Student: What is the starting design, and how does it sit on its target?

Tutor: It is a nanobody against ribosomal silencing factor RsfS from Atribacterota. All structures and binding outcomes here are predictions, with no affinity measurements behind them.

Student: The target sequence is: MYLKSNAKKIAIFFAQALEEKKAKDIVILDIKRISIIADYFIISTAQSTTHLKTLSNTIIKKLKESNINRNLIYEGNANTGWVLLDCGDVVIHLFSEEKRNYYHLEYIWQEAKKITAW

The starting nanobody is: QVQLVESGGGLVQAGGSLRLSCAASGFTFPPLALYWYRQAPGKEREWVAAIDLRTGKTRYADSVKGRFTISRDNAKNTVYLQMNSLKPEDTAVYYCNVLNRDGGPEYYYYWGQGTQVTVSA

Predicted structure:
Amino acid sequence: MYLKSNAKKIAIFFAQALEEKKAKDIVILDIKRISIIADYFIISTAQSTTHLKTLSNTIIKKLKESNINRNLIYEGNANTGWVLLDCGDVVIHLFSEEKRNYYHLEYIWQEAKKITAW
Amino acid sequence: QVQLVESGGGLVQAGGSLRLSCAASGFTFPPLALYWYRQAPGKEREWVAAIDLRTGKTRYADSVKGRFTISRDNAKNTVYLQMNSLKPEDTAVYYCNVLNRDGGPEYYYYWGQGTQVTVSA
């Protein structure tokens, strides 16, 4: 599948992959009009450290398998309860429930349009 | 301590030019993005221009496209807003706004004090 020119389709594709792997509370934030650093954020919750690692690896695998023309920058660590997968115009934040509740990332971006159905 | 200082504002006749500066200091991690906003008296603050400080990508509000240009000098940690073909409706206090992360998932916005731009007819 070729998704080079459509950040929204890529964001939805990743959200679907996370949903398939039972990630919780998946939100896509359309931040294009409020920030230049990306077009879409995806925020989701893992239920365990092992689950967070699985979700991270799923995104990495989907990026490779789908031949999506994006570089990936990995930050954070599943053991700390936060992983960032930065694909440039699509940025994925994966949290443990504890870290999701502590940081409240979507409150800072509350002006963004939310996409919760795809 | 994070500090953002705007300068370069002033009084100019319509059709004229000004260059605003935003000097940034005190950041532990390199900033992610810088925005220019403006606020005219009695109006809400509005976005004007943005630069992604990692890639150099820029965006402009439709009202200023083709007239304003954002640029940077990494050696001086300074971002500029070159404003050409100024109109009376550009009269406002101009603010720089920096977005950063402090080594983790949390995003922070920092605001300057603003600089006044007045464009006379």

Which residues meet?

Tutor: Numbering each chain sequentially, binder Tyr35 in CDR1 and several CDR2 residues gather around target Ile36, in a loop. In CDR3, binder Pro105 and Tyr107 lie against hydrophobic side chains from the target's strands and helices. Binder Arg54 and Arg101 form salt bridges with target Asp86 and Glu75, respectively.

Student: Consider leucine 99 to isoleucine. Does it raise, lower, or preserve binding?

Tutor: It sharply lowers predicted binding, leaving no reliable pose. Binder Leu99 rests against target Ile37 and Trp109. Isoleucine branches closer to the backbone, which may fit poorly in this version of CDR3.

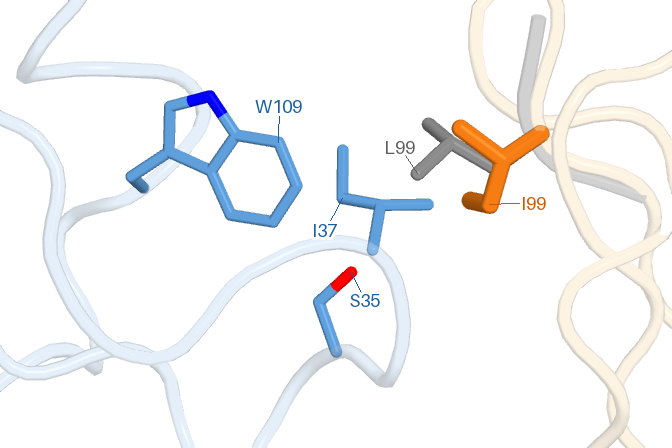
Leucine 99 to isoleucine, overlaid on the starting pose near target Ile37 and Trp109, with the old side chain gray, the new orange and target residues blue. Dashes in these pictures mark polar contacts in a single prediction; the discussion ignores those that don't recur across predictions.

Student: After aspartate 52 to glutamine and arginine 59 to tyrosine, how well does it bind?

Tutor: Probably far less well, with no convincing placement. Both original residues touch target Ile36, and binder Arg59 hydrogen-bonds to the backbone of target Lys32 and Ser35. Either substitution could disturb that grip.

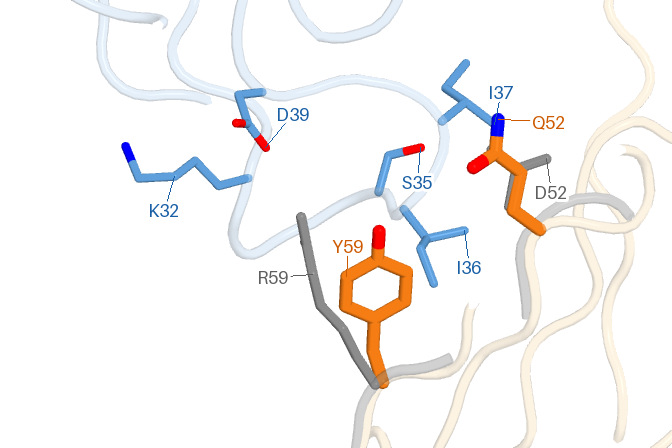
Glutamine 52 and tyrosine 59 overlaid near target Lys32, Ser35 and Ile36.

Student: Explain what leucine 32 to phenylalanine does.

Tutor: It severely impairs predicted binding, and the pose becomes uncertain. Binder Leu32 only grazes target Ile37, so contacts explain little; perhaps the ring lacks room.

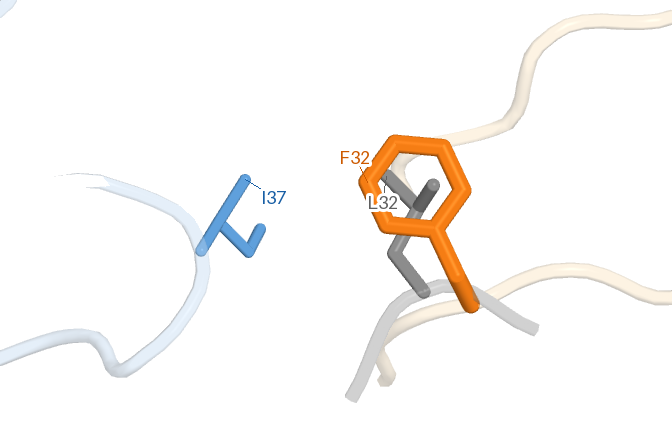
Leucine 32 to phenylalanine beside target Ile37.

Student: Consider tyrosine 35 to leucine, threonine 58 to leucine and tyrosine 107 to aspartate. Which way does binding move?

Tutor: Far down, with no dependable pose predicted. Binder Tyr35 hydrogen-bonds to target Ser35 and Ile36, which leucine's side chain cannot do, while Thr58 hardly reaches the target. Binder Tyr107 covers target Ile37, Phe41, Leu105 and Trp109, an unlikely home for a charge. The effects cannot be separated.

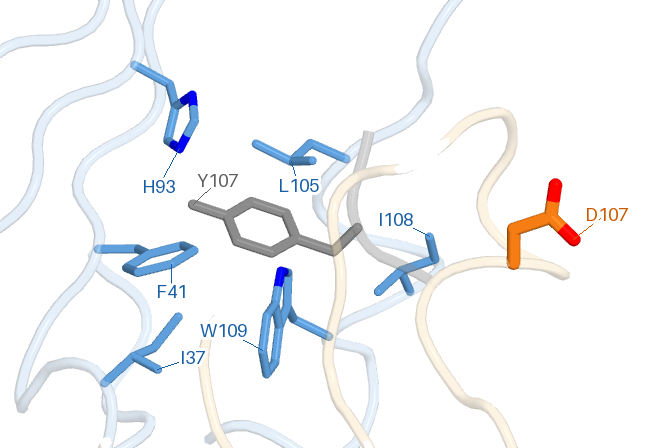
Tyrosine 107 to aspartate, overlaid near target Ile37, Phe41 and Trp109.

Student: How does it bind after arginine 54 to phenylalanine, arginine 59 to valine and proline 105 to valine?

Tutor: Probably much more weakly, without a settled pose. The variant gives up the salt bridge to target Asp86, both arginines' hydrogen bonds to the target backbone, and a proline nestled among aromatic rings. Any of these could matter.

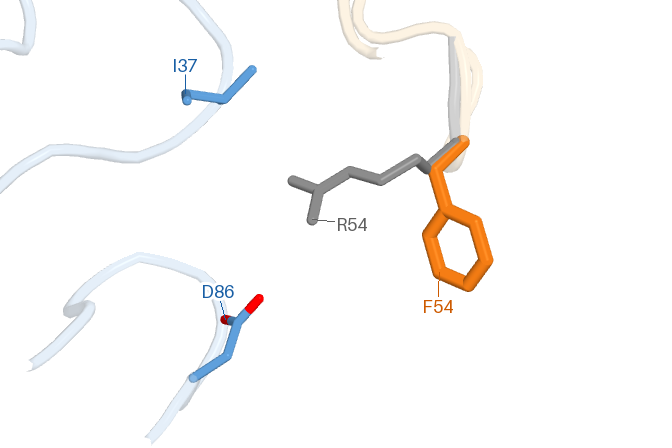
Arginine 54 to phenylalanine, overlaid near target Ile37 and Asp86.

Student: Explain the effect of proline 105 to threonine.

Tutor: Predicted binding suffers greatly, and no clear pose emerges. Binder Pro105 sits against target Trp82, Phe95 and Tyr103. Proline stacks well on aromatics and stiffens a loop, so threonine plausibly costs both fit and shape.

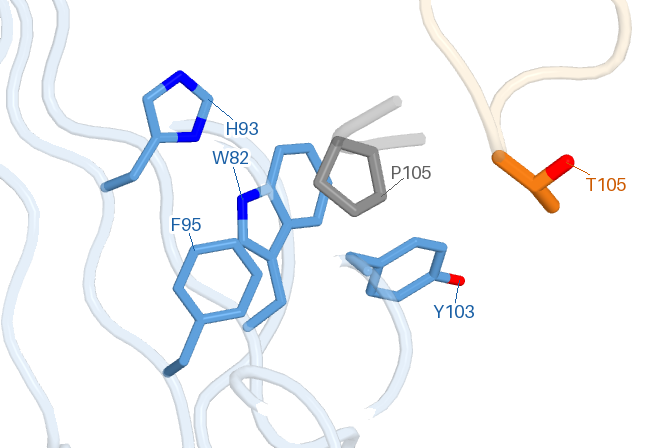
Proline 105 to threonine, overlaid near target Trp82, Phe95 and Tyr103.

Student: Consider arginine 59 to glutamine. Does binding rise, fall or hold?

Tutor: It falls steeply in the prediction, with no trustworthy pose. Glutamine can donate hydrogen bonds, but it is shorter and neutral, and may not reach the backbone of target Lys32 and Ser35.

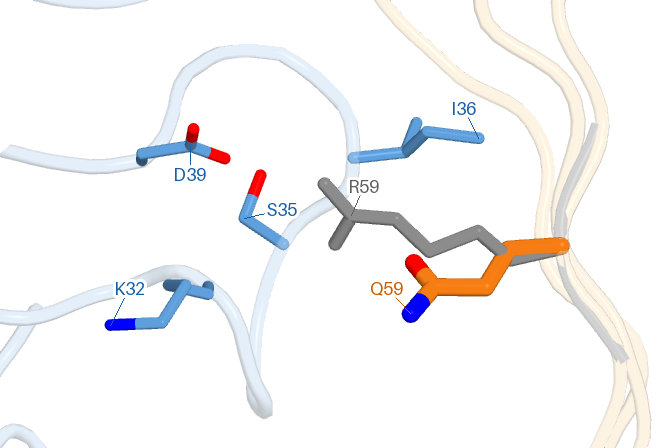
Arginine 59 to glutamine, overlaid near target Lys32, Ser35 and Ile36.

Student: After leucine 99 to alanine and tyrosine 107 to glutamate, how well does it bind?

Tutor: Probably far worse, and its placement is unresolved. Both original residues cover target Ile37 and Trp109. Alanine likely leaves a gap, while glutamate brings charge to an oily surface.

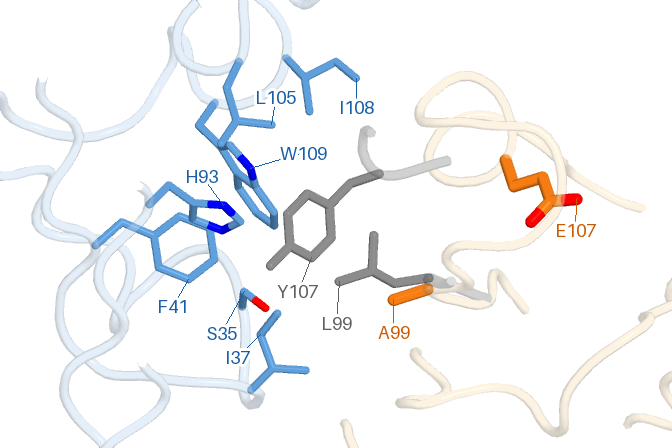
Alanine 99 and glutamate 107 overlaid near target Ile37, Phe41 and Trp109.

Student: Explain what tyrosine 35 to tryptophan and arginine 101 to tyrosine do.

Tutor: They heavily impair predicted binding, leaving no credible pose. Tryptophan lacks tyrosine's hydroxyl for bonding to the target loop at Ser35, and replacing binder Arg101 removes the salt bridge to target Glu75.

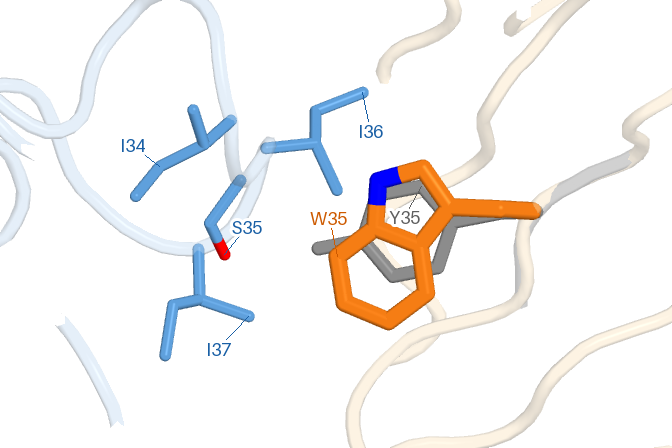
Tyrosine 35 to tryptophan, overlaid near target Ser35 and Ile36.

Student: Consider arginine 101 to tyrosine alone. What happens to binding?

Tutor: It drops sharply in the model, again without a reliable pose. This substitution is sufficient for the loss, suggesting that target Glu75 needs a positive partner. The separate effect of binder Trp35 remains unknown.

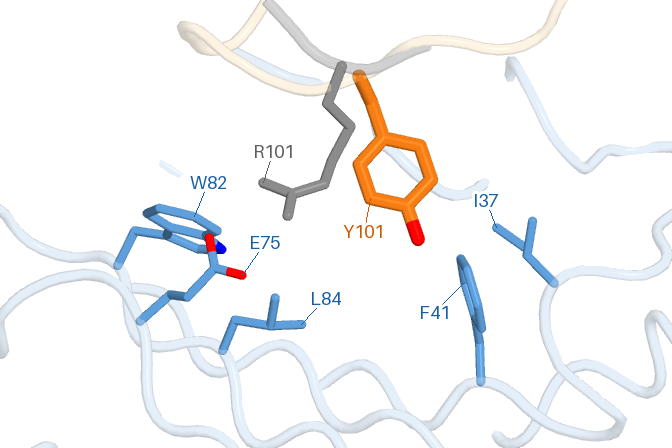
Arginine 101 to tyrosine, overlaid near target Glu75, Trp82 and Leu84.

Student: How well does it bind after glutamate 106 to aspartate?

Tutor: Probably better than before, and this variant becomes the current lead. Both side chains lie against target Tyr103 and carry the same charge, so contacts don't explain the gain. The shorter one may simply settle more easily.

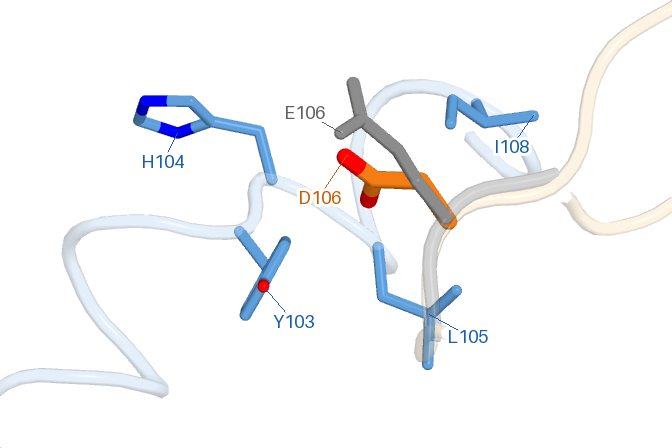
Glutamate 106 to aspartate beside target Tyr103.

Student: Explain what aspartate 106 to tryptophan and tyrosine 107 to arginine do to that lead.

Tutor: They greatly weaken predicted binding. Binder Trp106 leaves target Tyr103 for Ile37, Phe41, Leu84, Asp86 and Val91, partly taking Tyr107's former place. Binder Arg107 turns to target Tyr103 and Ile108. CDR3 apparently rearranges into a poorer fit, even with an aromatic ring on the hydrophobic patch.

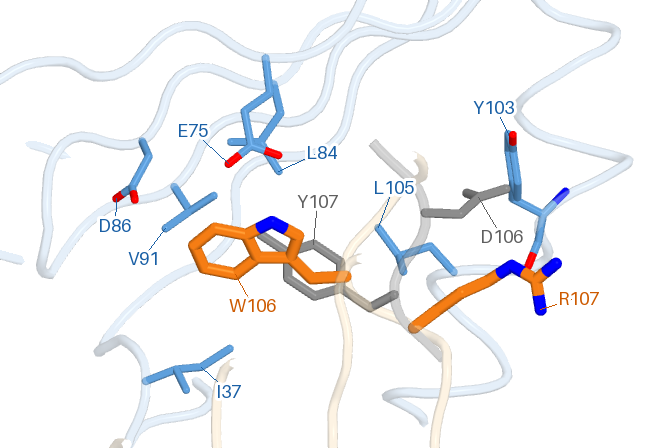
Tryptophan 106 and arginine 107 near target Ile37, Leu84 and Tyr103, with the old binder overlaid on the new pose.

Student: Consider leucine 99 to isoleucine in the current lead. Is binding raised, lowered or preserved?

Tutor: The prediction is lower, so Leu99 stays. Here binder Leu99 contacts target Ile37, and isoleucine adds Trp109. An extra contact evidently need not mean a better fit.

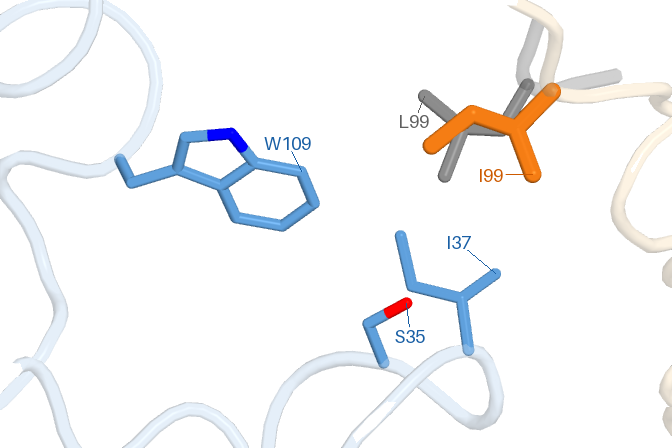
Leucine 99 to isoleucine near target Ile37 and Trp109.

Student: After aspartate 52 to asparagine, glycine 104 to aspartate and aspartate 106 to tyrosine, how well does it bind?

Tutor: Probably far better, and all three enter the current lead. Binder Asp52 only leans on target Ile36, whereas Asn52, whose amide can donate hydrogen bonds, bonds to the backbone of Ile36 and Ile37. Binder Gly104 brushes target Trp82, while Asp104 rests on Tyr103. Binder Tyr106 hydrogen-bonds to that tyrosine's backbone and spreads onto target Leu105 and Ile108, hydrophobic partners suited to a ring.

Binder Arg54 also gains target Asn71, Ile73 and Gly88, although binder Tyr35 and Tyr107 lose hydrogen bonds. No single substitution can take the credit.

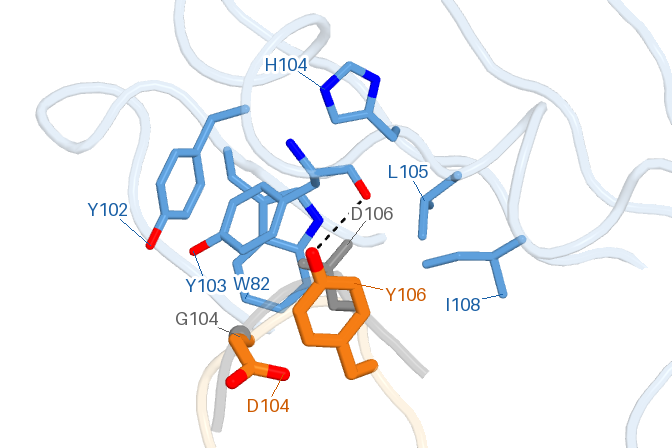
Aspartate 106 to tyrosine and glycine 104 to aspartate near target Tyr103, Leu105 and Ile108.

Student: Explain the effect of arginine 54 to serine, aspartate 104 to glutamate and tyrosine 106 to leucine.

Tutor: They badly impair predicted binding. Binder Ser54 has no lasting target contact, forfeiting the Asp86 salt bridge and the backbone hydrogen bonds. Binder Glu104 only skims target Trp82 and Tyr103, and Leu106 keeps just Tyr103, without the hydrogen bond. Binder Arg101 and Pro105 lose some packing too, so the damage may be shared.

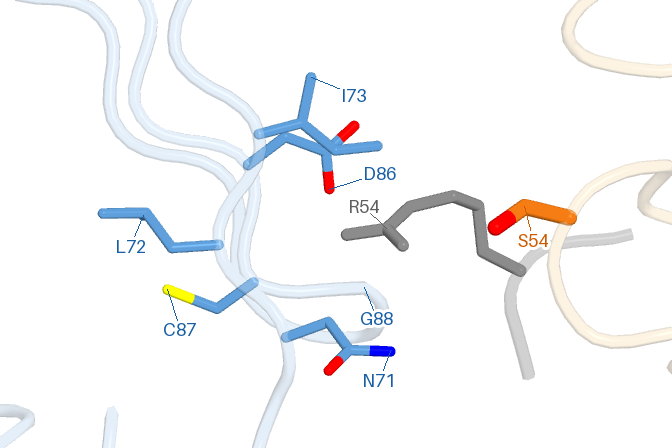
Arginine 54 to serine near target Asn71, Ile73 and Asp86.

Student: Consider phenylalanine 29 to glutamate with leucine 99 to isoleucine. Does binding rise, fall or hold?

Tutor: It is predicted to rise, and both join the current lead. Binder position 29 makes no persistent contact either way, and position 99 still meets target Ile37. Binder Ala33 gains that same partner, and Tyr35 regains its hydrogen bond to the backbone of target Ile36, perhaps because CDR1 shifts. Isoleucine alone hurts the earlier designs, so either Glu29 or the changed surroundings may make the difference.

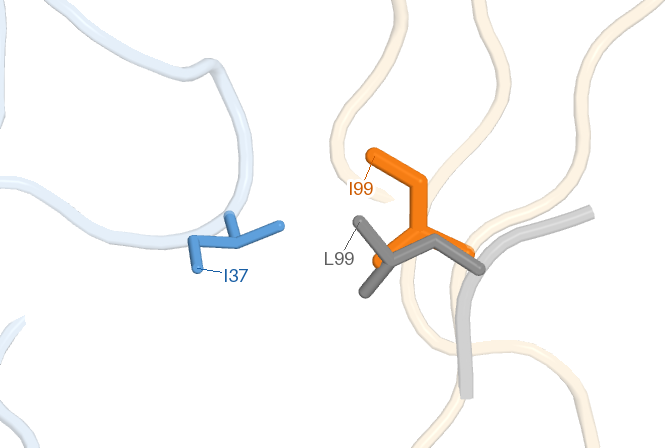
Leucine 99 to isoleucine beside target Ile37.

Student: How does it bind after arginine 54 to aspartate, tyrosine 106 to arginine and tyrosine 107 to tryptophan?

Tutor: Probably far less well, with no firm placement. Binder Asp54 would face a like charge at target Asp86, Arg106 would bring charge to target Leu105 and Ile108, and Trp107 might crowd target Phe41 and Trp109. None is isolated here.

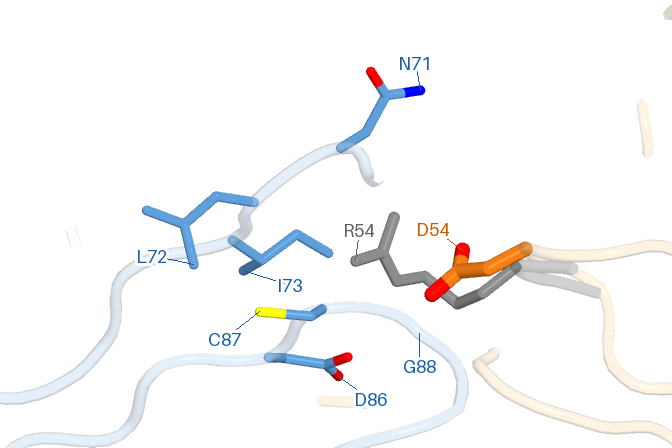
Arginine 54 to aspartate, overlaid near target Asn71, Asp86 and Gly88.

Student: Explain what alanine 50 to valine and proline 105 to glutamate do.

Tutor: They strongly impair predicted binding, and the pose is left in doubt. Binder Ala50 touches target Ile36, where valine may be too bulky. Glutamate seems ill suited to proline's hydrophobic site among target Trp82, Phe95, Tyr103 and Leu105.

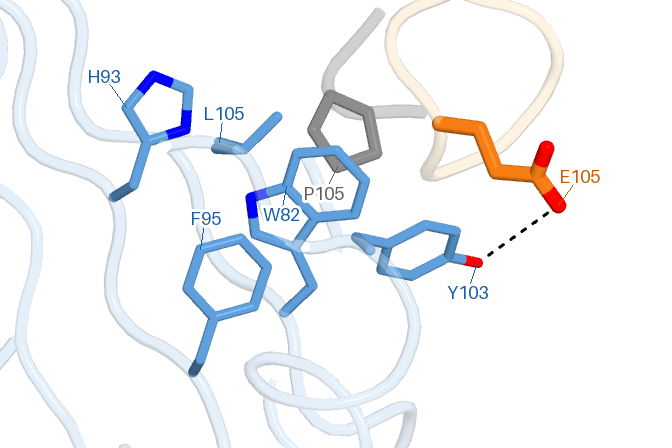
Proline 105 to glutamate near target Trp82, Phe95 and Tyr103.

Student: Which design is best overall?

Tutor: The one carrying Glu29, Asn52, Ile99, Asp104 and Tyr106. Its modelled interface is confident, and it is predicted to bind far better than the start.

Its sequence is: QVQLVESGGGLVQAGGSLRLSCAASGFTEPPLALYWYRQAPGKEREWVAAINLRTGKTRYADSVKGRFTISRDNAKNTVYLQMNSLKPEDTAVYYCNVINRDGDPYYYYYWGQGTQVTVSA

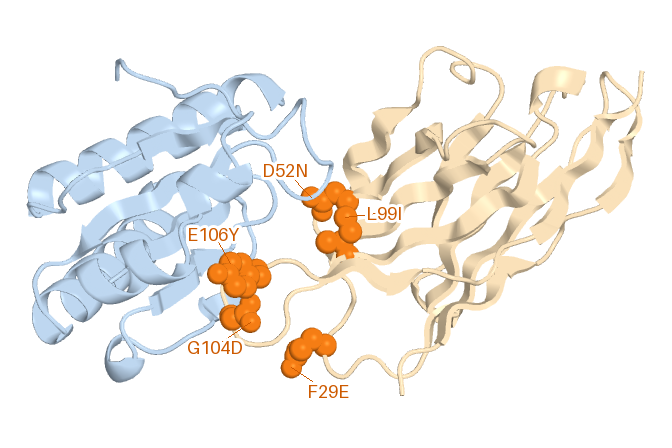
The final complex, target pale blue and binder pale orange, with side chains that differ from the start as orange spheres.

Student: So what does this target want from a binder?

Tutor: The predictions favor nonpolar packing around target Ile36 and Ile37, with binder Tyr35 and Asn52 hydrogen-bonding to that loop's backbone and Arg59 retained alongside. They favor arginines at binder positions 54 and 101, facing target Asp86 and Glu75. On the hydrophobic face, they favor binder Pro105 against target Trp82 and Phe95, Tyr106 against target Tyr103, Leu105 and Ile108, and Tyr107 against target Ile37, Phe41 and Trp109. Binder position 99 appears to need an aliphatic side chain whose best shape depends on context.

They disfavor replacing those arginines or the proline, enlarging binder Leu32, and putting charge at binder position 107. Support is firmest for Arg59, Arg101 and Pro105, each replaced alone in the starting design; most other preferences are inferred from combined substitutions.